Designing a nanobody against a Bradyrhizobium FHA domain-containing protein

This site on an FHA domain-containing protein from Bradyrhizobium sets aromatic side chains, carried on strands, beside an acidic loop. A binder must cover broad rings without stripping water from nearby carboxylates and leaving them unpartnered. All structures and outcomes described here are computed predictions, and none has been tested experimentally.

Target sequence: MIKHSTDGLLFFEGREIRIAAYSVSRTHAQIHAEGMGLLPIEFYITFDGFLTVAKSRLVWRWEDDISVIFERWLDIRQRLVIEDRAGFSRTDF

Starting nanobody sequence: QVQLQESGGGLVQAGDSLRLSCAASGRTFSTARTGWFRQAPGKEREFVAGISSRDGITHYADFVKGRFTISRDNVKNTVYLQMNSLKPEDTAVYYCAAKLYDSNGRLVYDELYWGQGTQVTVSS

Co-folded model of the target and the binder:
Amino acid sequence: MIKHSTDGLLFFEGREIRIAAYSVSRTHAQIHAEGMGLLPIEFYITFDGFLTVAKSRLVWRWEDDISVIFERWLDIRQRLVIEDRAGFSRTDF
Amino acid sequence: QVQLQESGGGLVQAGDSLRLSCAASGRTFSTARTGWFRQAPGKEREFVAGISSRDGITHYADFVKGRFTISRDNVKNTVYLQMNSLKPEDTAVYYCAAKLYDSNGRLVYDELYWGQGTQVTVSS
């Protein structure tokens, strides 16, 4: 079996859901995950164990599959340093 | 190799009906989950309707509920989208998508397979 996905976590309000993401880009991903339940319109996704986190918005959902937009990428461990330095708080990754 | 082929798109007037077809080639998908999506210029692709092969359970996006019907013909291994009472805002490229299963009923991949799309244009 050939797997074409990246493992990650989707989280909001104290819940964490293991996800498989495919077709991942800087701005979009398609995601498969079982057991998601009800999702808010906005949530967070990380692919690297919370080193970077994407604030994400739900685009569509079909059963266990969703498409998301990544609205903003956050570097959790370096955010305070980046935000203190001259007011450039956006990421241009 | 598997390909999904949409057909049945075209130019129609508001209020008309149209039936789209999605056929898989190269493999038998009697246990596939199949859905329809659409994308208008400058907009994100959006879910329209889906059907589960196991239970025949259907799901519709709120904007099309009551006007569109998804169905499956197991003999032809084809999924249809019957679109009634078409409106100009239904104008879009319509895509077929499927989750593919092997002969043991297991997912082949986590990702959806996509067709090439068929244009539907509804004039006022």

Numbering runs sequentially along each chain and follows no antibody scheme. In the starting model, the nanobody's framework residues F37, F47 and W114, with L112 of CDR3, gather around the target's W60 and W62. Binder R33 and K99 form salt bridges with target E63 and D65, respectively. CDR3 also reaches target I2, Y22 and H32, while framework E44 hydrogen-bonds to target H28. Each round modifies the best design so far and is compared with it.

Round 1. G35S in CDR1 and E111Y in CDR3 together score far below the starting design. Binder G35 only grazes target W62, and E111 rests against target Y22; the variant has no reliably modelled binding position. Both substitutions add bulk, so crowding is plausible, but their effects cannot be separated.

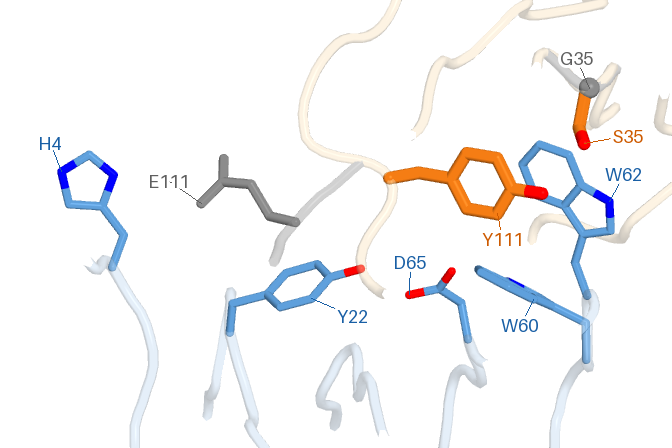
G35S and E111Y near target Y22, W60 and W62, with old side chains in gray, new ones in orange and target residues in blue. The close-ups each come from a single predicted structure, whose polar contacts are dashed; the discussion ignores those that don't recur across predictions.

Round 2. With R33E in CDR1 and L107I in CDR3, predicted affinity falls sharply. Binder R33 lies against target W62 and pairs with E63, whereas L107 merely brushes target H32. The variant cannot be placed with confidence. Replacing a cation with a carboxylate beside an acidic loop is the likelier cause, though it is not tested alone.

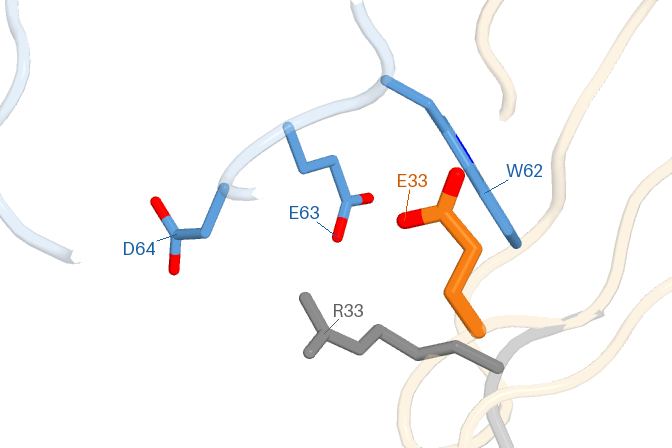
R33E beside target W62, E63 and D64.

Round 3. The combination of R33Y and the CDR3 substitution Y109F is predicted to be very harmful. Tyrosine could in principle cover target W62, but it cannot reproduce the arginine's salt bridge to target E63. Binder Y109, which contacts target I2, loses only its hydroxyl. The lost charge seems more serious, although no dependable complex emerges to show it.

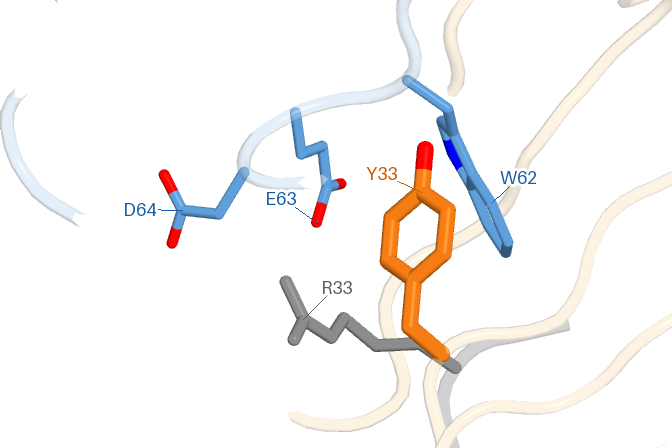
R33Y with the target's W62, E63 and D64.

Round 4. G50M and S52N, both in CDR2, greatly decrease predicted affinity. Binder G50 has marginal contact with target W62, and S52 has no persistent partner. Methionine may fit poorly beside the indole, but the variant's placement is too uncertain to confirm this.

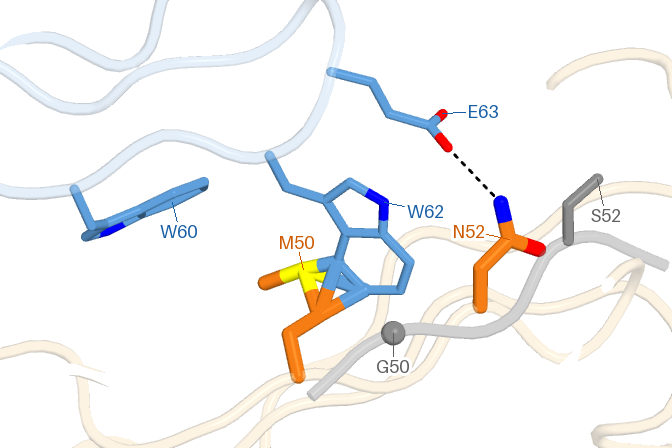
G50M and S52N near target W60, W62 and E63.

Round 5. Pairing F29D in CDR1 with L112T in CDR3 makes predicted affinity fall steeply. Binder L112 sits against target W60 and W62, and threonine offers these rings less nonpolar surface. F29 makes no regular target contact, but an aspartate there might disturb the binder's own loop. Either could explain why no clear binding mode remains.

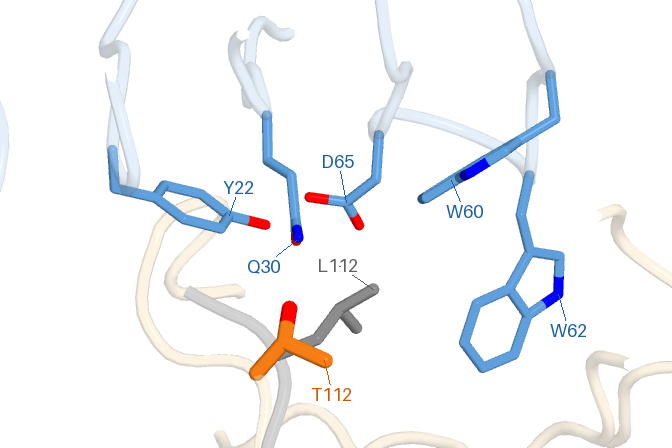
L112T among target Y22, W60, W62 and D65.

Round 6. A variant carrying V108Y and L112V, both in CDR3, scores far below the starting design, which remains the best design so far. Binder V108 has no stable target contact, and the variant has no well-defined pose. Valine keeps position 112 hydrophobic, so leucine's reach toward the target's tryptophans may matter, unless the new tyrosine is responsible.

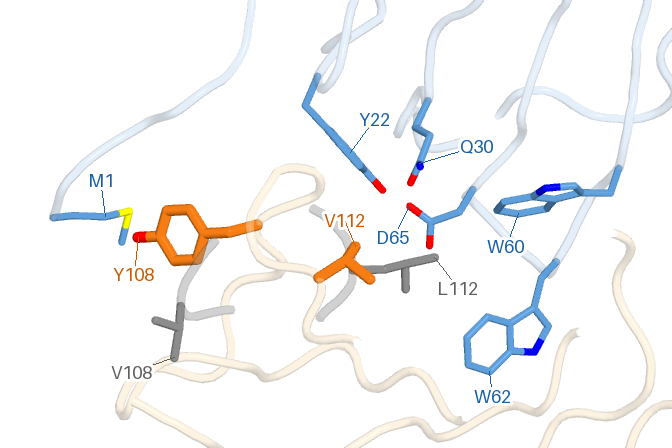
V108Y and L112V with target M1, Y22, W60 and W62.

Round 7. Y109R alone increases predicted affinity and is carried forward. The binder's tyrosine leans on target I2, whereas the arginine settles on no target residue, so the contacts do not explain the gain. They do suggest that the packing against I2 is dispensable.

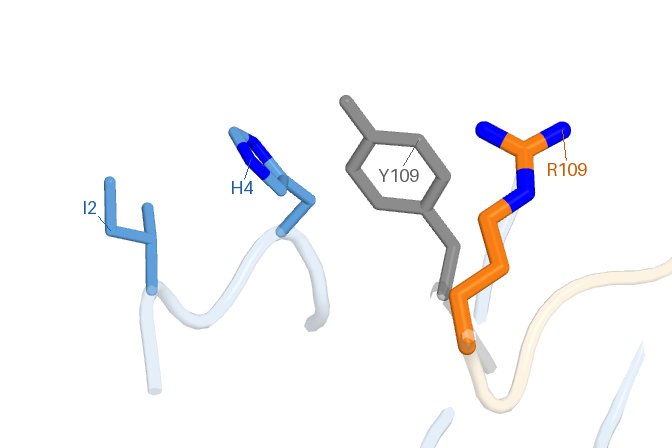
Y109R near target I2 and H4.

Round 8. K99G and D110S in CDR3 are together predicted to be very harmful to the Y109R design. Binder K99 hydrogen-bonds to target H32 and forms a salt bridge with D65, while D110 also touches target H32. The variant yields no trustworthy complex. Glycine removes the lysine's interactions and may loosen the loop, though the serine could contribute too.

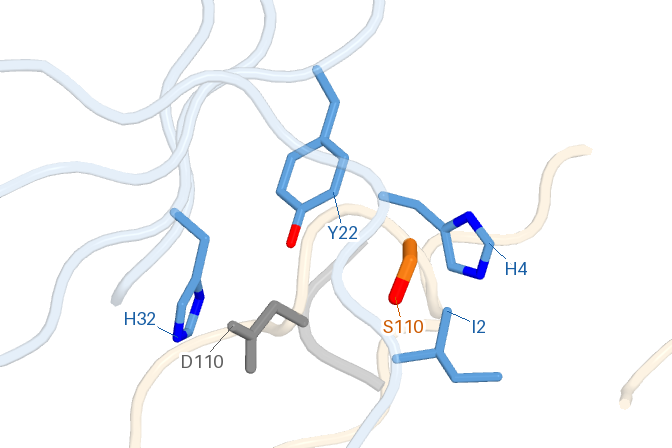
D110S with target I2, H4, Y22 and H32.

Round 9. With T34I in CDR1 and G50D in CDR2, predicted affinity rises, and both join Y109R in the best design so far. Binder position 34 only skims target W62 before and after. D50, however, now lies against W62 and hydrogen-bonds to it, despite approaching the like charge of target E63. Elsewhere, binder A97 gains contact with W62, and K99 gains a hydrogen bond to its backbone and a salt bridge to E63. A carboxylate suits the indole NH, making D50 the likelier contributor, although it is not isolated.

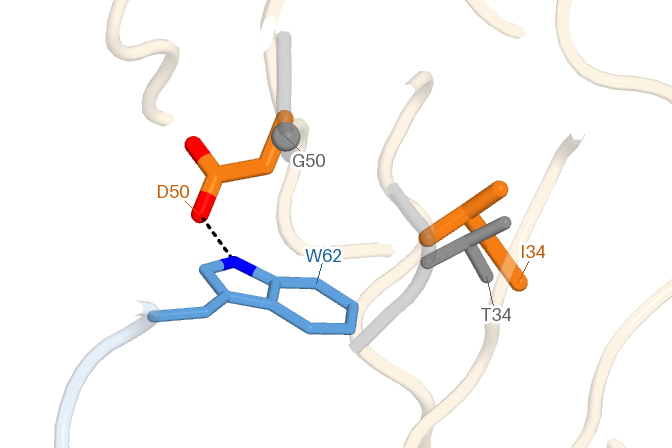
T34I and G50D around target W62.

Round 10. R33H with G35Y, both in CDR1, scores far below the new best design. Histidine is shorter than arginine and mostly neutral, so it is unlikely to sustain the salt bridge to target E63. Tyrosine puts a large ring where glycine just reaches target W62. With no credible pose for the variant, both explanations remain inferences.

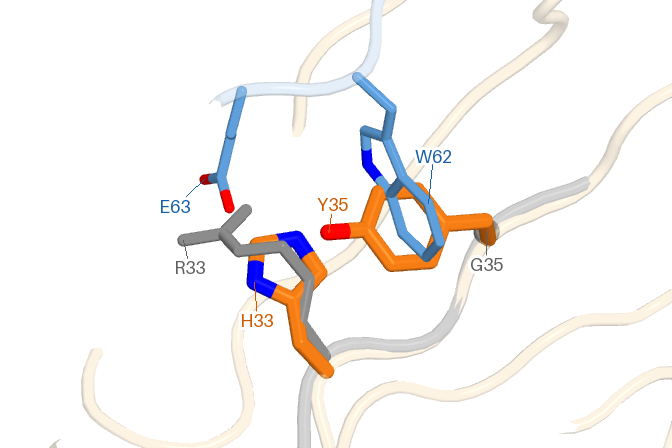
R33H and G35Y beside target W62 and E63.

Round 11. After G35F and D110Y, predicted affinity decreases greatly. Binder D110 lies across target Y22 and H32, and G35 sits at the edge of target W62; the new rings cannot be located reliably. Serine, tyrosine and phenylalanine at position 35 have now all accompanied large losses, suggesting limited room, although each comes with another substitution.

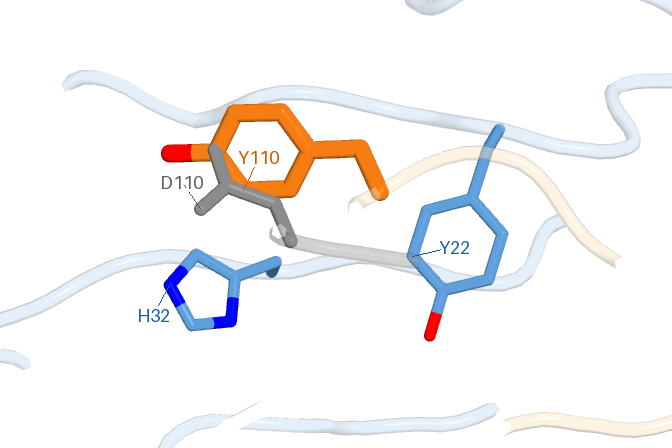
D110Y with target Y22 and H32.

Round 12. Y101W and R109K in CDR3 are jointly predicted to be strongly harmful. Binder Y101 has only glancing contact with target E63, and R109 has no lasting partner, yet the variant lacks a convincing binding mode. The contacts leave this result unexplained.

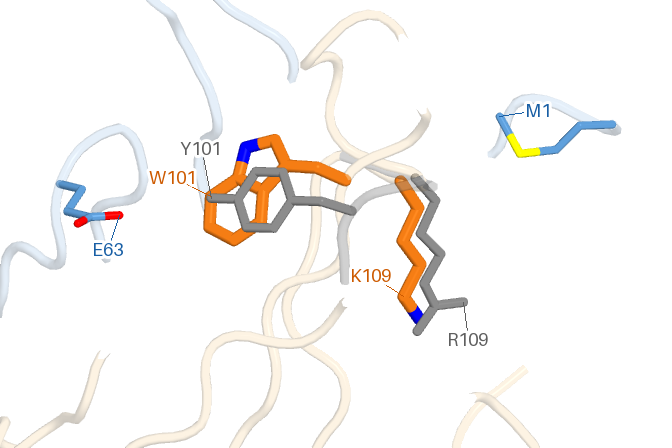
Y101W and R109K with target M1 and E63.

Round 13. E111V on its own makes predicted affinity fall sharply. Like the glutamate, valine rests on target Y22, but the binder shifts and its D110 loses contact with that ring. Glutamate may help hold CDR3 in register in a way that a short, branched, nonpolar side chain cannot. Keeping a local contact does not guarantee keeping its neighbors.

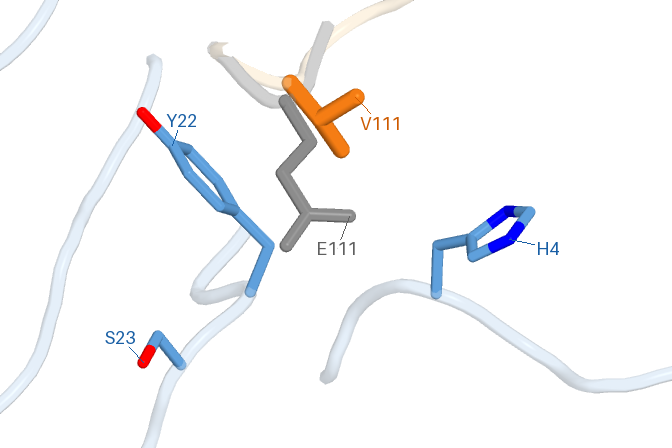
E111V near target H4, Y22 and S23.

Round 14. The reversion I34T, combined with D110L, scores above the best design so far, and both are kept. Binder position 34 still only grazes target W62. L110 contacts target Y22 and H32 just as the aspartate does, but leucine can cover these rings without the cost of desolvating a charge. That probably explains the gain, although a contribution from the reversion cannot be excluded.

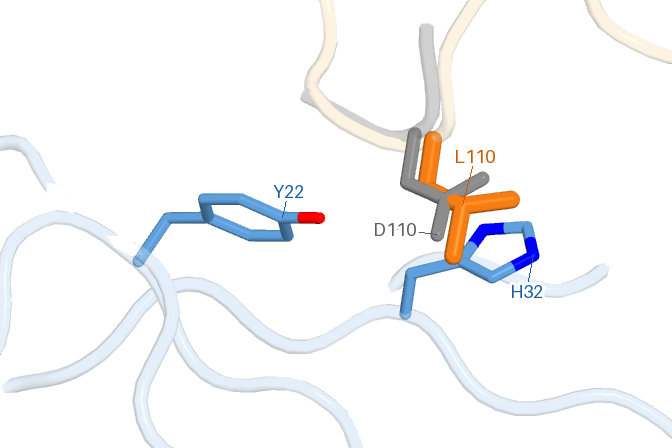
D110L beside target Y22 and H32.

Round 15. K99Y, made alone in this updated design, greatly decreases predicted affinity. Binder K99 bridges target E63 and D65, lies along W62 and donates a hydrogen bond to its backbone. The tyrosine variant has no secure placement, presumably because a rigid, neutral ring cannot replace a flexible cation between carboxylates.

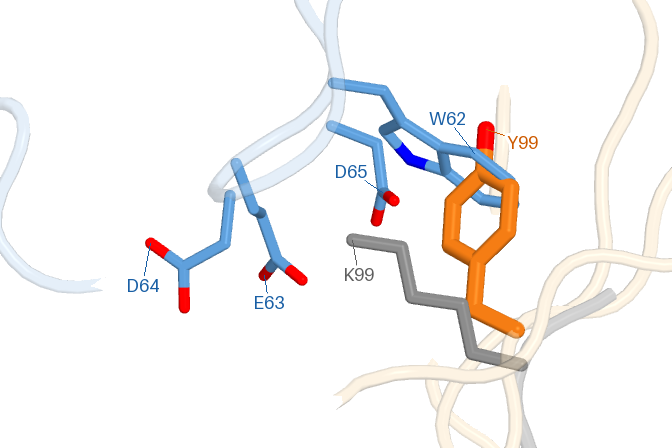
K99Y with target W62, E63, D64 and D65.

Round 16. D50N in CDR2 and A97T in CDR3 together score far below the best design so far. Both original residues contact target W62, with D50 also hydrogen-bonding to it, and the variant's interface is unresolved. Asparagine is a weaker acceptor than aspartate, while threonine may crowd the ring, so either modest change could be responsible.

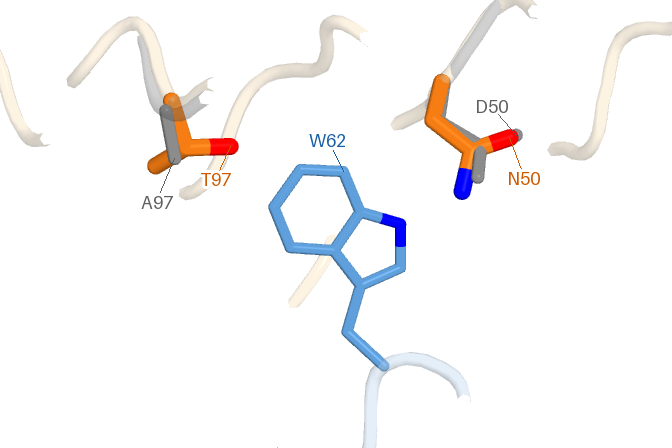
D50N and A97T around target W62.

Round 17. The single substitution K99N is predicted to be very harmful. The binder adopts a different pose, in which N99 only brushes target F50 and makes none of the lysine's contacts with target W62, E63 and D65. Since both a small amide and a large ring fare badly here, the position probably needs lysine's charge and reach.

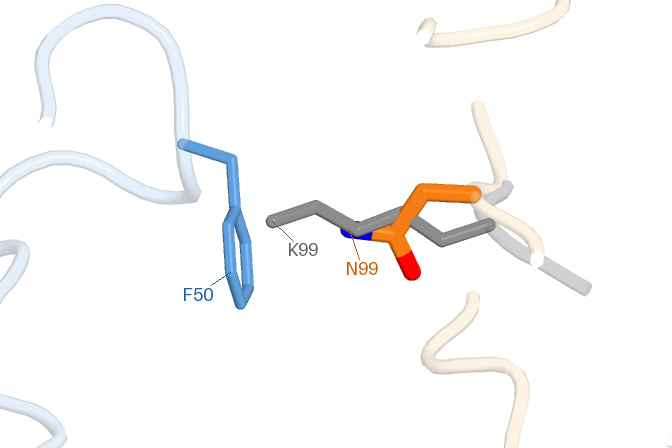
K99N with target F50.

Round 18. With D50W and E111F, predicted affinity falls steeply, and neither is kept. Tryptophan removes the binder's acceptor for target W62 and adds considerable bulk. Phenylalanine replaces the glutamate beside target Y22, a position already sensitive to valine. The complex is too uncertain to apportion the loss.

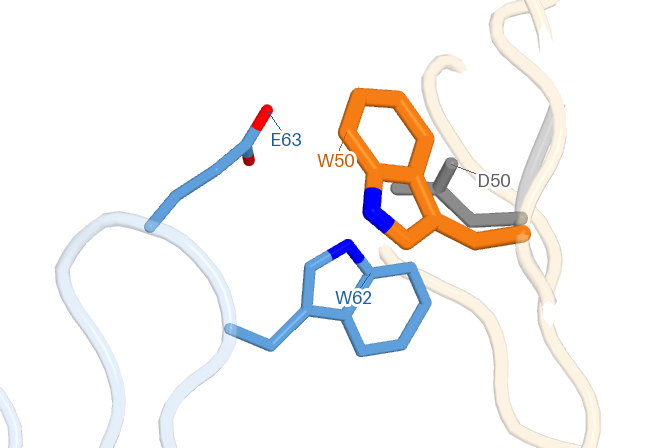
D50W beside target W62 and E63.

The best design overall comes from round 14. It carries G50D, Y109R and D110L, scores far above the starting nanobody and has a confidently predicted interface.

Final sequence: QVQLQESGGGLVQAGDSLRLSCAASGRTFSTARTGWFRQAPGKEREFVADISSRDGITHYADFVKGRFTISRDNVKNTVYLQMNSLKPEDTAVYYCAAKLYDSNGRLVRLELYWGQGTQVTVSS

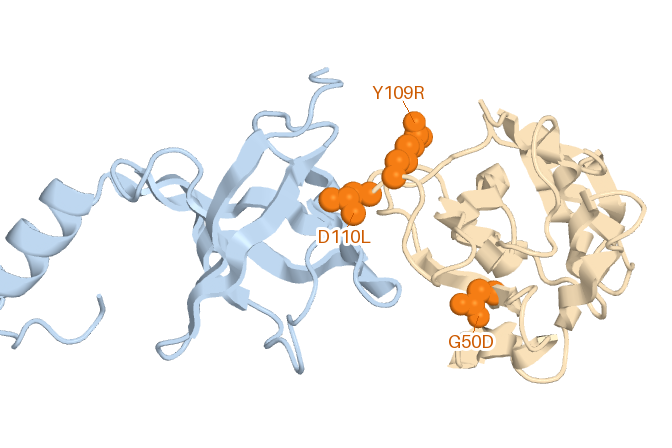
The whole final complex, with the target in pale blue, the binder in pale orange and the side chains that differ from the start as orange spheres.

The predictions favor a binder that encloses the target's W60 and W62 while supplying positive charge to its E63 and D65. Binder F37, F47, A97, L112 and W114 provide the nonpolar enclosure, and D50 adds a compact hydrogen-bond acceptor for target W62. Lysine at binder position 99 has the most direct support, since replacing it alone is predicted to be very harmful. A long cation also appears preferred at position 33, although that evidence comes from paired substitutions.

Around this core, the predictions favor leucine at binder position 110, over target Y22 and H32, and glutamate at 111. Arginine is preferred to tyrosine at 109, for reasons the contacts do not reveal. Binder E44 retains its hydrogen bond to target H28 but is never varied. The changes most clearly disfavored are neutral residues at 99 and valine at 111. With less certainty, the predictions also argue against removing the charge at 33, shortening L112, enlarging G35 or placing bulky hydrophobic side chains at 50.